Researcher: The target is an amino acid ABC transporter ATP-binding protein from Lactobacillaceae, possibly a single domain of it.

Target sequence: MLKINEIKKSFGKKAVLKGISAKFPQGKTTVIVGPSGSGKTTLLRSLDMLVTPDSGTLDFDDLHLDFAKPISNKENKELRDKTSMVFQNWNLFPNLTILKNITASPIFVHHVAKEQAETNAHNLLKEVGLDEYADAYPDELSGGQQQRISICRALAVKPEYILLDEPTSALDPESEMMILKMLERLAKEGQSMIMVTHNMQFAKDAADKILFVENGEVEFDGAKDAFFSQSSIRVKEFLQGISLK

Starting minibinder: MRFRRFTEESVEQFYRALRIFARESGDPDLFAEVINIYREYRKNGTDPDEFGRRLSRIFEKFLE

The predicted pose of the binder on its target:
Amino acid sequence: MLKINEIKKSFGKKAVLKGISAKFPQGKTTVIVGPSGSGKTTLLRSLDMLVTPDSGTLDFDDLHLDFAKPISNKENKELRDKTSMVFQNWNLFPNLTILKNITASPIFVHHVAKEQAETNAHNLLKEVGLDEYADAYPDELSGGQQQRISICRALAVKPEYILLDEPTSALDPESEMMILKMLERLAKEGQSMIMVTHNMQFAKDAADKILFVENGEVEFDGAKDAFFSQSSIRVKEFLQGISLK
Amino acid sequence: MRFRRFTEESVEQFYRALRIFARESGDPDLFAEVINIYREYRKNGTDPDEFGRRLSRIFEKFLE
């Protein structure tokens, strides 16, 4: 299980994370919510050290990281091998086929046999209805199709946790619905997921846990039903503000 | 890899994909090299095709 304690991060004089502690249950979907500038994206990116915290600790099973100390290359790789990230923009290699985009990290980073990596990639593509595009290049596909491919890429390394940073915010409503249904299916299959999104309907429908972050601090940490029915003044104000949008 | 001339748009996409790949590799020197080459490109106004070919050579090193 992934856990953090007192994670702090500043950029220059701006304190963005002010001591965040949280647990991210395995086999569950945690949705991080909060207003713009709350620190939720910085928090998500801290979980795989895309952003390195200034201080605090991270525990992942037997792995313990203390960010007040230098982190070794071995420790960094151990954390990154357990996670994969999906970004708002799909970031596929434009000069590689869809199949090669999915197989690159399995083959060249994790040393999976080419034939096994390709078999797994074809299976992932079939699950998202895109196996017919295995030999195509990204510019032949829509943004929604490319985002489904980026999720296949993230799954291909068989991560313990998938970290999703606004995975549908750049998509039209139909493409967004397809991605959200894919994510709901992954959740039912027991994939651990941590997602930053502004889509409160998805959080309501698919989250197990909500982590509400504001001004670099945790304002709520609990089950989704408690978040959406909770009477805390700050949660009510947040939900009332987004209901007007 | 498909032989194509890199445009400003396609080289940015290639860079972002390579940044993900380099970070996944767990090699901090490779990751730093990719970041530094990109910073040079943005600072110096280098031809996108020249920059993209330079990044491609870094990536092809892992394909061997």

Modeller: Every structure, gain, loss and neutral effect here is a computational estimate, not a measurement.

Researcher: What about binder arginine 2 to tyrosine and glutamate 24 to tyrosine? Arg2 touches the target's Asn95 and Tyr137 and salt-bridges to Asp139; Glu24 hydrogen-bonds to its Ser105.

Modeller: The design ranks about level, so the start remains the incumbent. Tyr2 keeps to target Tyr137, while Tyr24 meets Asp48 and Arg80. New contacts may offset those lost.

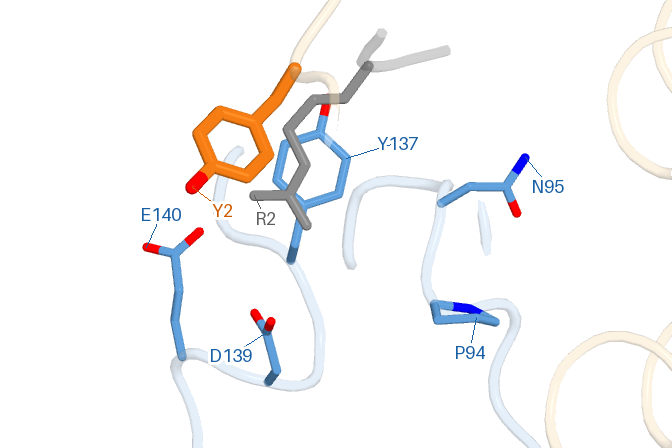
Arginine 2 to tyrosine near target Asn95, Tyr137 and Asp139, with the old side chain gray, the new orange and target residues blue. Only one of the repeated predictions is pictured each time, with dashes for its possible hydrogen bonds; a bond that most other predictions lack is treated as absent in the text.

Researcher: And arginine 2 to leucine, with arginine 16 to glutamate? Arg16 rests against target Asn91.

Modeller: Predicted affinity holds steady, and neither is kept. Leu2 has no lasting contact and Glu16 only grazes the target, suggesting that neither arginine is essential.

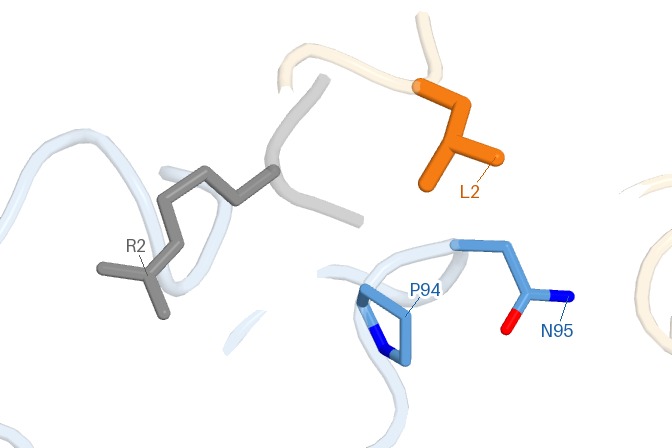
Arginine 2 to leucine near target Pro94 and Asn95, with the old binder overlaid on the new pose.

Researcher: Phenylalanine 14 to tyrosine and serine 25 to threonine? In helix 1, Phe14 lies against target Phe93, Pro94 and Asn95, while Ser25 brushes Lys77 and Val109.

Modeller: A predicted gain, making this the incumbent. Both keep the same partners, so the contacts don't explain the improvement or show which mutation is responsible.

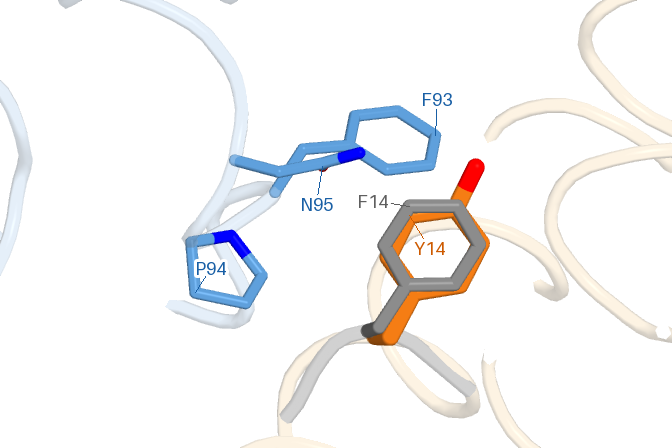
Phenylalanine 14 to tyrosine beside target Phe93, Pro94 and Asn95.

Researcher: How do phenylalanine 6 to tryptophan and serine 56 to valine fare? Both old residues just skim target Asn95.

Modeller: They rank worse and are dropped. Trp6 grazes target Pro94 and Val56 still skims Asn95. These faint contacts leave the loss unexplained.

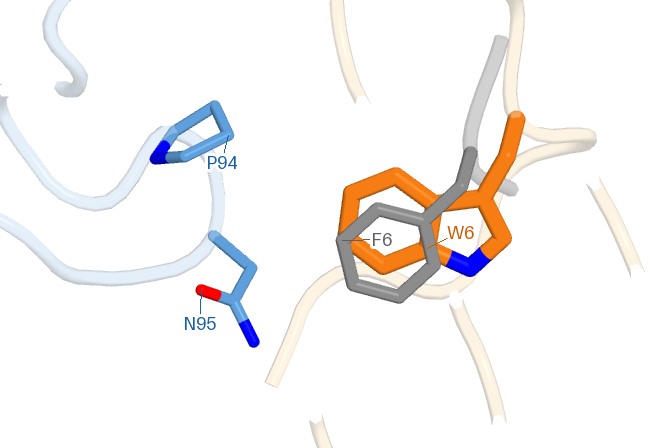
Phenylalanine 6 to tryptophan near target Pro94 and Asn95.

Researcher: Glutamate 24 to serine, plus proline 28 to leucine in helix 2? Glu24 bonds to target Ser105, and Pro28 touches Asn73.

Modeller: There is no clear predicted change, so the incumbent stays. Ser24 preserves the hydrogen bond, which apparently needs no charge. Leu28 contacts target Asn76 and bonds to Asn73 through its own backbone.

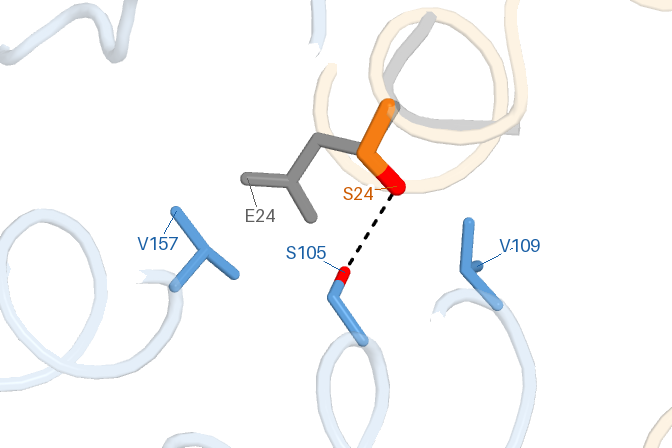
Glutamate 24 to serine near target Ser105, Val109 and Val157.

Researcher: Methionine 1 to glutamate and isoleucine 20 to leucine? Met1 touches target Tyr137; Ile20 meets Phe87, Asn91 and Arg153.

Modeller: The ranking hardly moves, and neither carries forward. Glu1 finds no stable partner and Leu20 retains only target Phe87, so the lost contacts probably contribute little.

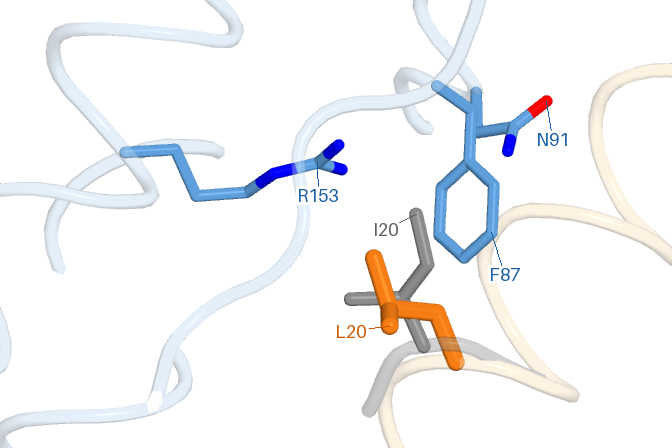
Isoleucine 20 to leucine near target Phe87, Asn91 and Arg153.

Researcher: What about leucine 18 to tyrosine alone? Leu18 sits against target Phe93.

Modeller: That is a large predicted loss, and it is discarded. The binder can no longer be placed reliably. A bulky ring with a hydroxyl may not fit this hydrophobic spot.

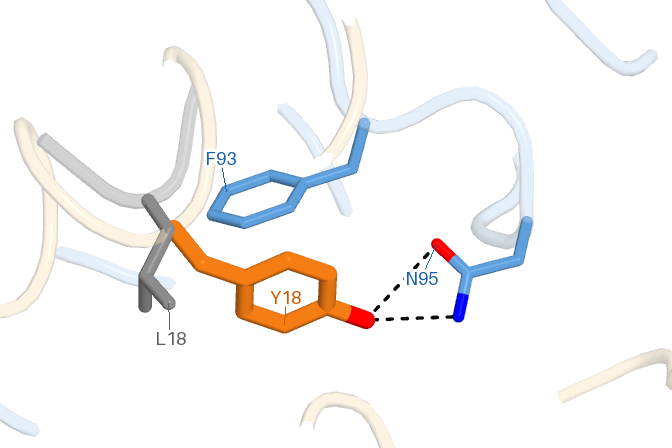
Leucine 18 to tyrosine near target Phe93 and Asn95.

Researcher: Phenylalanine 31 to tyrosine with phenylalanine 59 to glutamine? Phe31 touches target Leu50, and Phe59, in helix 3, meets Phe93, Leu96 and Ala104.

Modeller: It ranks alongside the incumbent, which stays. Tyr31 loses steady contact. Gln59 keeps target Phe93 and Leu96, and both it and binder Tyr14 hydrogen-bond to Asn95, perhaps compensating for the missing ring.

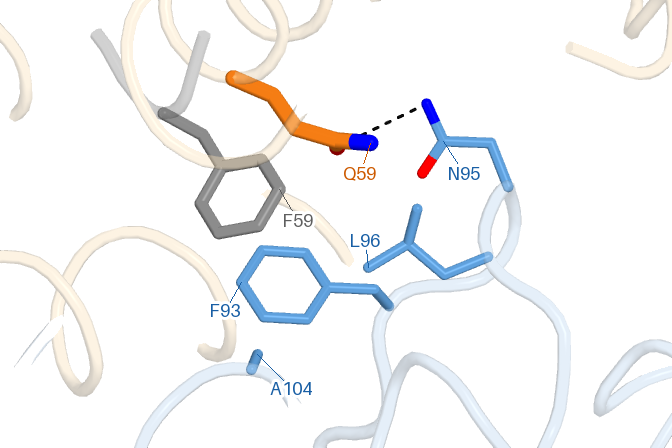
Phenylalanine 59 to glutamine among target Phe93, Asn95, Leu96 and Ala104.

Researcher: Phenylalanine 21 to glutamine and phenylalanine 31 to tryptophan? Phe21 nestles among target Phe93, Ala104, Phe108 and Val109, with Phe31 on Leu50.

Modeller: The design ranks far worse and is set aside. No trustworthy binding arrangement emerges. Putting a polar amide into that hydrophobic patch is a plausible cause, though Trp31 could also contribute.

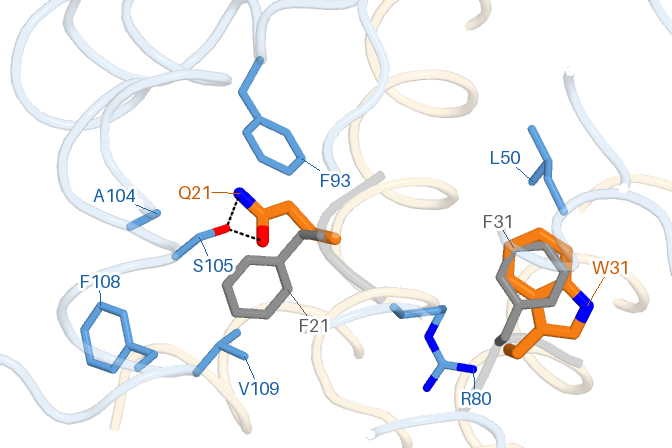
Phenylalanine 21 to glutamine and phenylalanine 31 to tryptophan, with target Leu50, Phe93, Phe108 and Val109.

Researcher: Suppose leucine 18 to tyrosine comes with phenylalanine 62 to arginine? The originals contact target Phe93 and Phe108, respectively.

Modeller: Predicted affinity decreases sharply, so neither is kept. The placement is again uncertain. Tyr18 does this alone, so we learn little about Arg62.

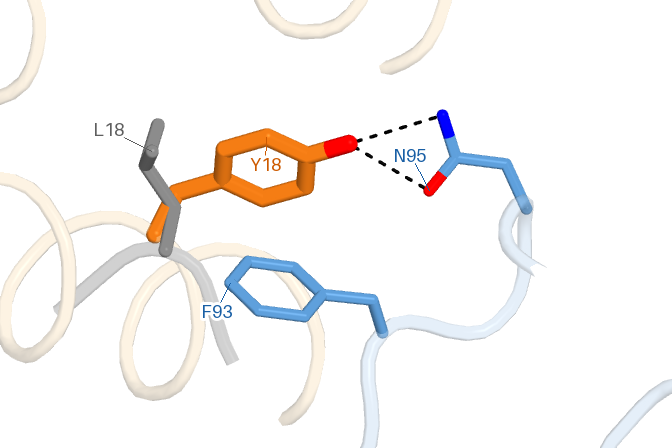
Leucine 18 to tyrosine beside target Phe93 and Asn95.

Researcher: Phenylalanine 3 to proline and phenylalanine 62 to leucine? Phe3, in the opening loop, touches target Pro94 and Asn95; Phe62 leans on Phe108.

Modeller: The modelled interface deteriorates, and the incumbent stands. Pro3 makes no lasting contact and Leu62 scarcely reaches target Phe108. Losing either aromatic ring could account for it.

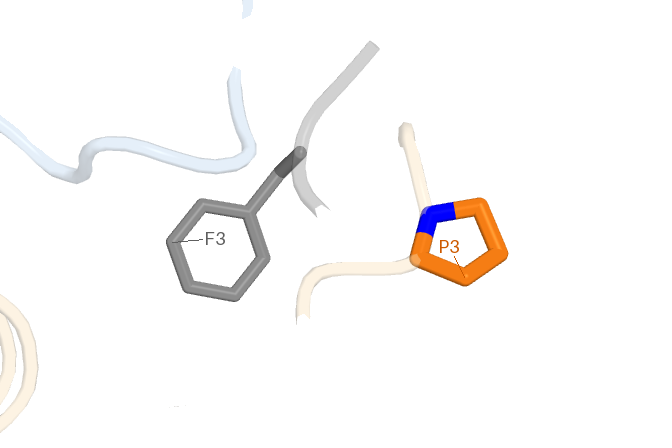
Phenylalanine 3 to proline, with the old binder overlaid on the new pose and no target residue close enough to draw.

Researcher: Arginine 23 to histidine? This helix 1 residue bonds to target Asp48's backbone and salt-bridges to its side chain, but also lies against the positive Arg80.

Modeller: Predicted affinity increases, and this becomes the incumbent. His23 hydrogen-bonds to both target Asp48 and Arg80 and touches Leu50. Mostly neutral, and able to donate and accept hydrogen bonds, histidine probably serves both charged neighbours without arginine's repulsion.

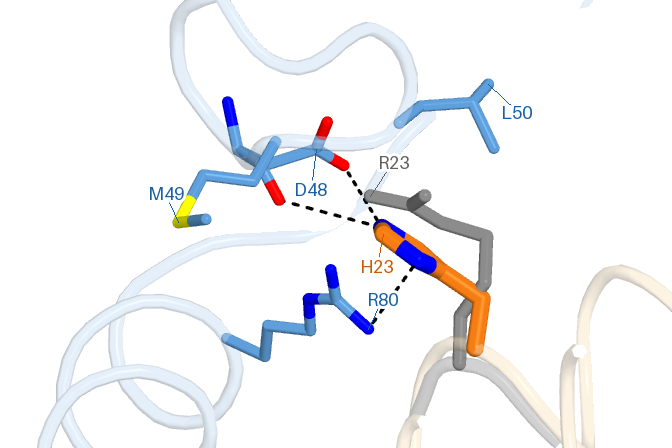
Arginine 23 to histidine among target Asp48, Met49, Leu50 and Arg80.

Researcher: Serine 10 to threonine? Ser10 only brushes target Pro94.

Modeller: Predicted affinity is essentially unchanged, so serine stays. Thr10 is just as peripheral, and its extra methyl seems to add nothing.

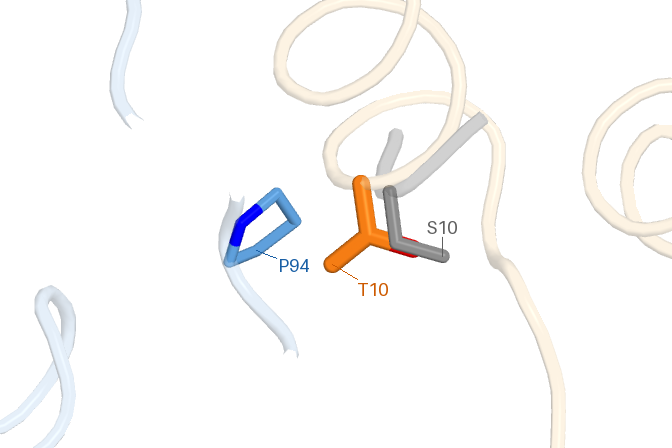
Serine 10 to threonine near target Pro94.

Researcher: Arginine 16 to leucine with histidine 23 to valine? Arg16 touches target Asn91, and His23 links Asp48 and Arg80.

Modeller: This pair ranks worse and is dropped. Leu16 still meets target Asn91, but Val23 merely rests against Arg80, without hydrogen bonds. Since position 16 tolerated glutamate earlier, losing histidine is the likelier cause.

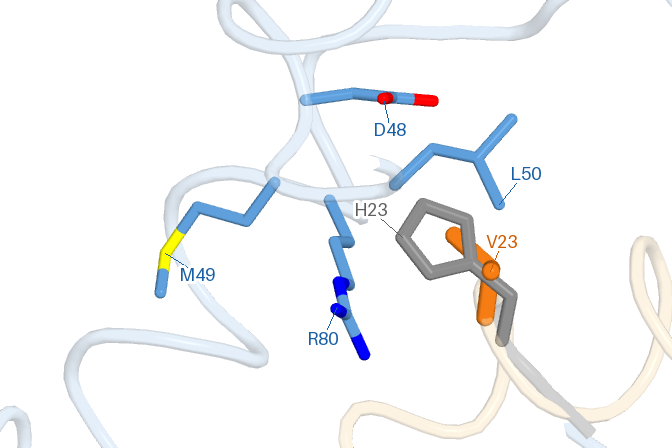
Histidine 23 to valine among target Asp48, Met49, Leu50 and Arg80.

Researcher: Methionine 1 to leucine and leucine 18 to methionine? They currently touch target Asn95 and Phe93, respectively.

Modeller: The result is a predicted loss, leaving the incumbent in place. Leu1 makes only glancing contact. Met18 still meets target Phe93, but binder Phe21 loses Phe108. With Tyr18 also unfavorable, leucine's shape may matter here, though this mutation isn't isolated.

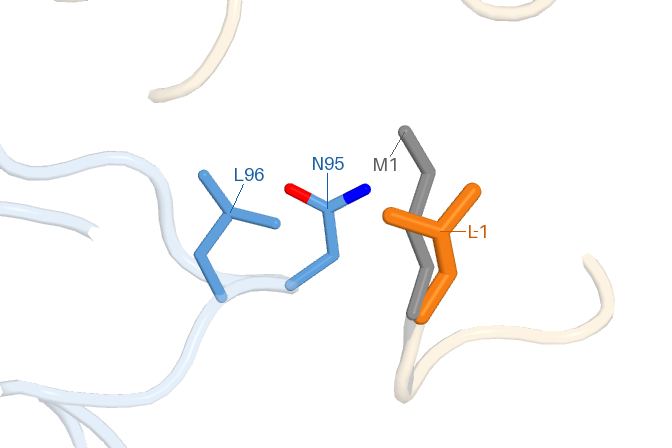
Methionine 1 to leucine near target Asn95 and Leu96.

Researcher: Phenylalanine 59 to glutamine, now with phenylalanine 62 to alanine? Phe59 covers target Phe93, Leu96 and Ala104, and Phe62 covers Phe108.

Modeller: Predicted affinity decreases, so both phenylalanines stay. Gln59 keeps target Phe93 and bonds to Asn95, while Ala62 hardly reaches Phe108. Binder Arg2 also loses its hold on Asn95 and Asp139. Gln59 appeared in a neutral design before, which points tentatively to the missing ring at 62.

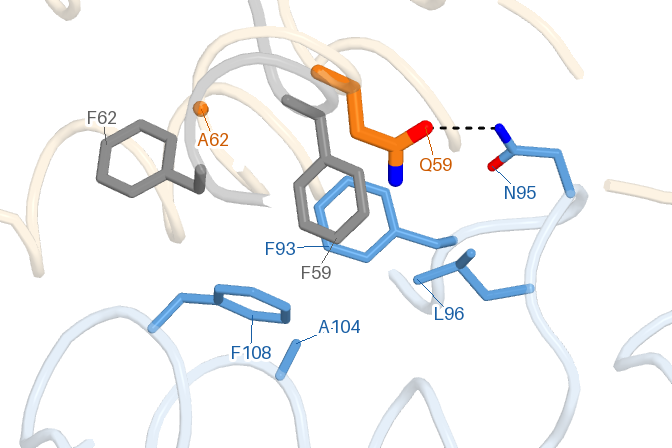
Phenylalanine 59 to glutamine and phenylalanine 62 to alanine near target Phe93, Asn95, Leu96, Ala104 and Phe108.

Researcher: Arginine 4 to valine and isoleucine 20 to glutamine? Arg4 has no steady partner, and Ile20 lies against target Phe87 and Asn91.

Modeller: The modelled interface improves, giving a new incumbent. Val4 touches target Asn95. Gln20 keeps Phe87 and hydrogen-bonds to Asn91, Arg153 and the backbone of Met85. An amide can satisfy polar groups that isoleucine and leucine cannot, although Val4 may share the credit.

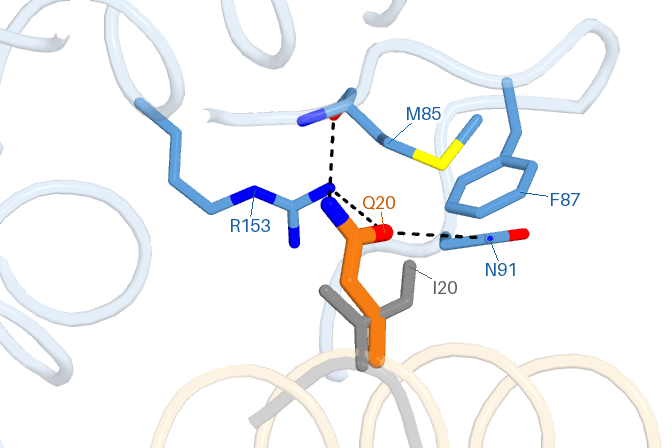
Isoleucine 20 to glutamine among target Met85, Phe87, Asn91 and Arg153.

Researcher: Valine 11 to leucine and leucine 63 to methionine? Val11 makes no lasting target contact, and Leu63 touches target Phe108.

Modeller: It ranks better, and both are kept. Leu11 still has no steady target partner and Met63 still meets Phe108, so the contacts offer no explanation. Flexible methionine might fit the ring better, or Leu11 might support the binder's fold.

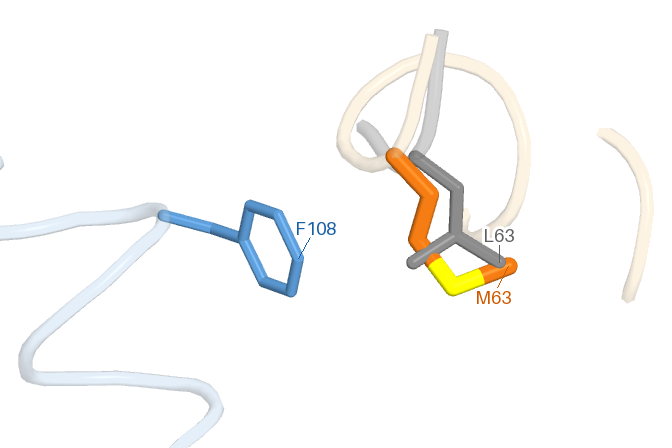
Leucine 63 to methionine beside target Phe108.

Researcher: Which design is best overall?

Modeller: That last one, which ranks far better than the start and has a confidently predicted interface. It carries Val4, Leu11, Tyr14, Gln20, His23, Thr25 and Met63.

Its sequence is: MRFVRFTEESLEQYYRALRQFAHETGDPDLFAEVINIYREYRKNGTDPDEFGRRLSRIFEKFME

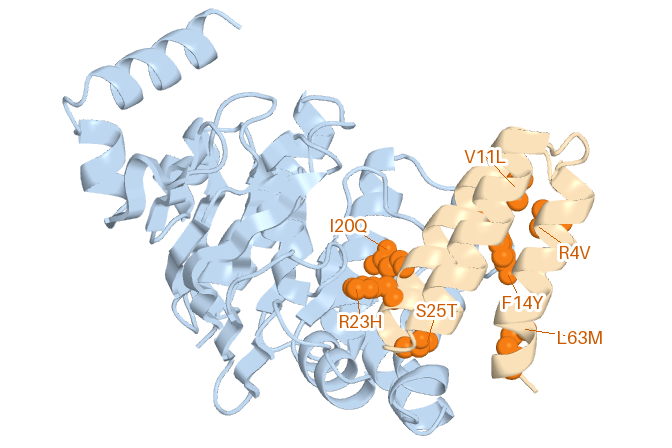
The whole final complex, with the target pale blue, the binder pale orange and side chains that differ from the start as orange spheres.

Researcher: So what does this target want from a binder?

Modeller: The predictions favor hydrophobic cover over the target's Phe93, Ala104, Phe108 and Val109. Binder Tyr14, Ala17, Leu18 and Phe21 supply it from helix 1, and Phe59, Phe62 and Met63 from helix 3. Leucine looks best suited to position 18, and aromatic rings to 21 and 62, while 59 can tolerate glutamine.

Beside that patch, they favor neutral side chains that hydrogen-bond: histidine at 23 between target Asp48 and Arg80, and probably glutamine at 20 for Met85, Asn91 and Arg153. Binder positions 2, 10, 16 and 24 appear more forgiving.

They argue against tyrosine at 18 and a positive charge at 23, next to target Arg80. Less certainly, since these came in pairs, they disfavor methionine at 18, a polar residue at 21, valine at 23 and smaller side chains at 62.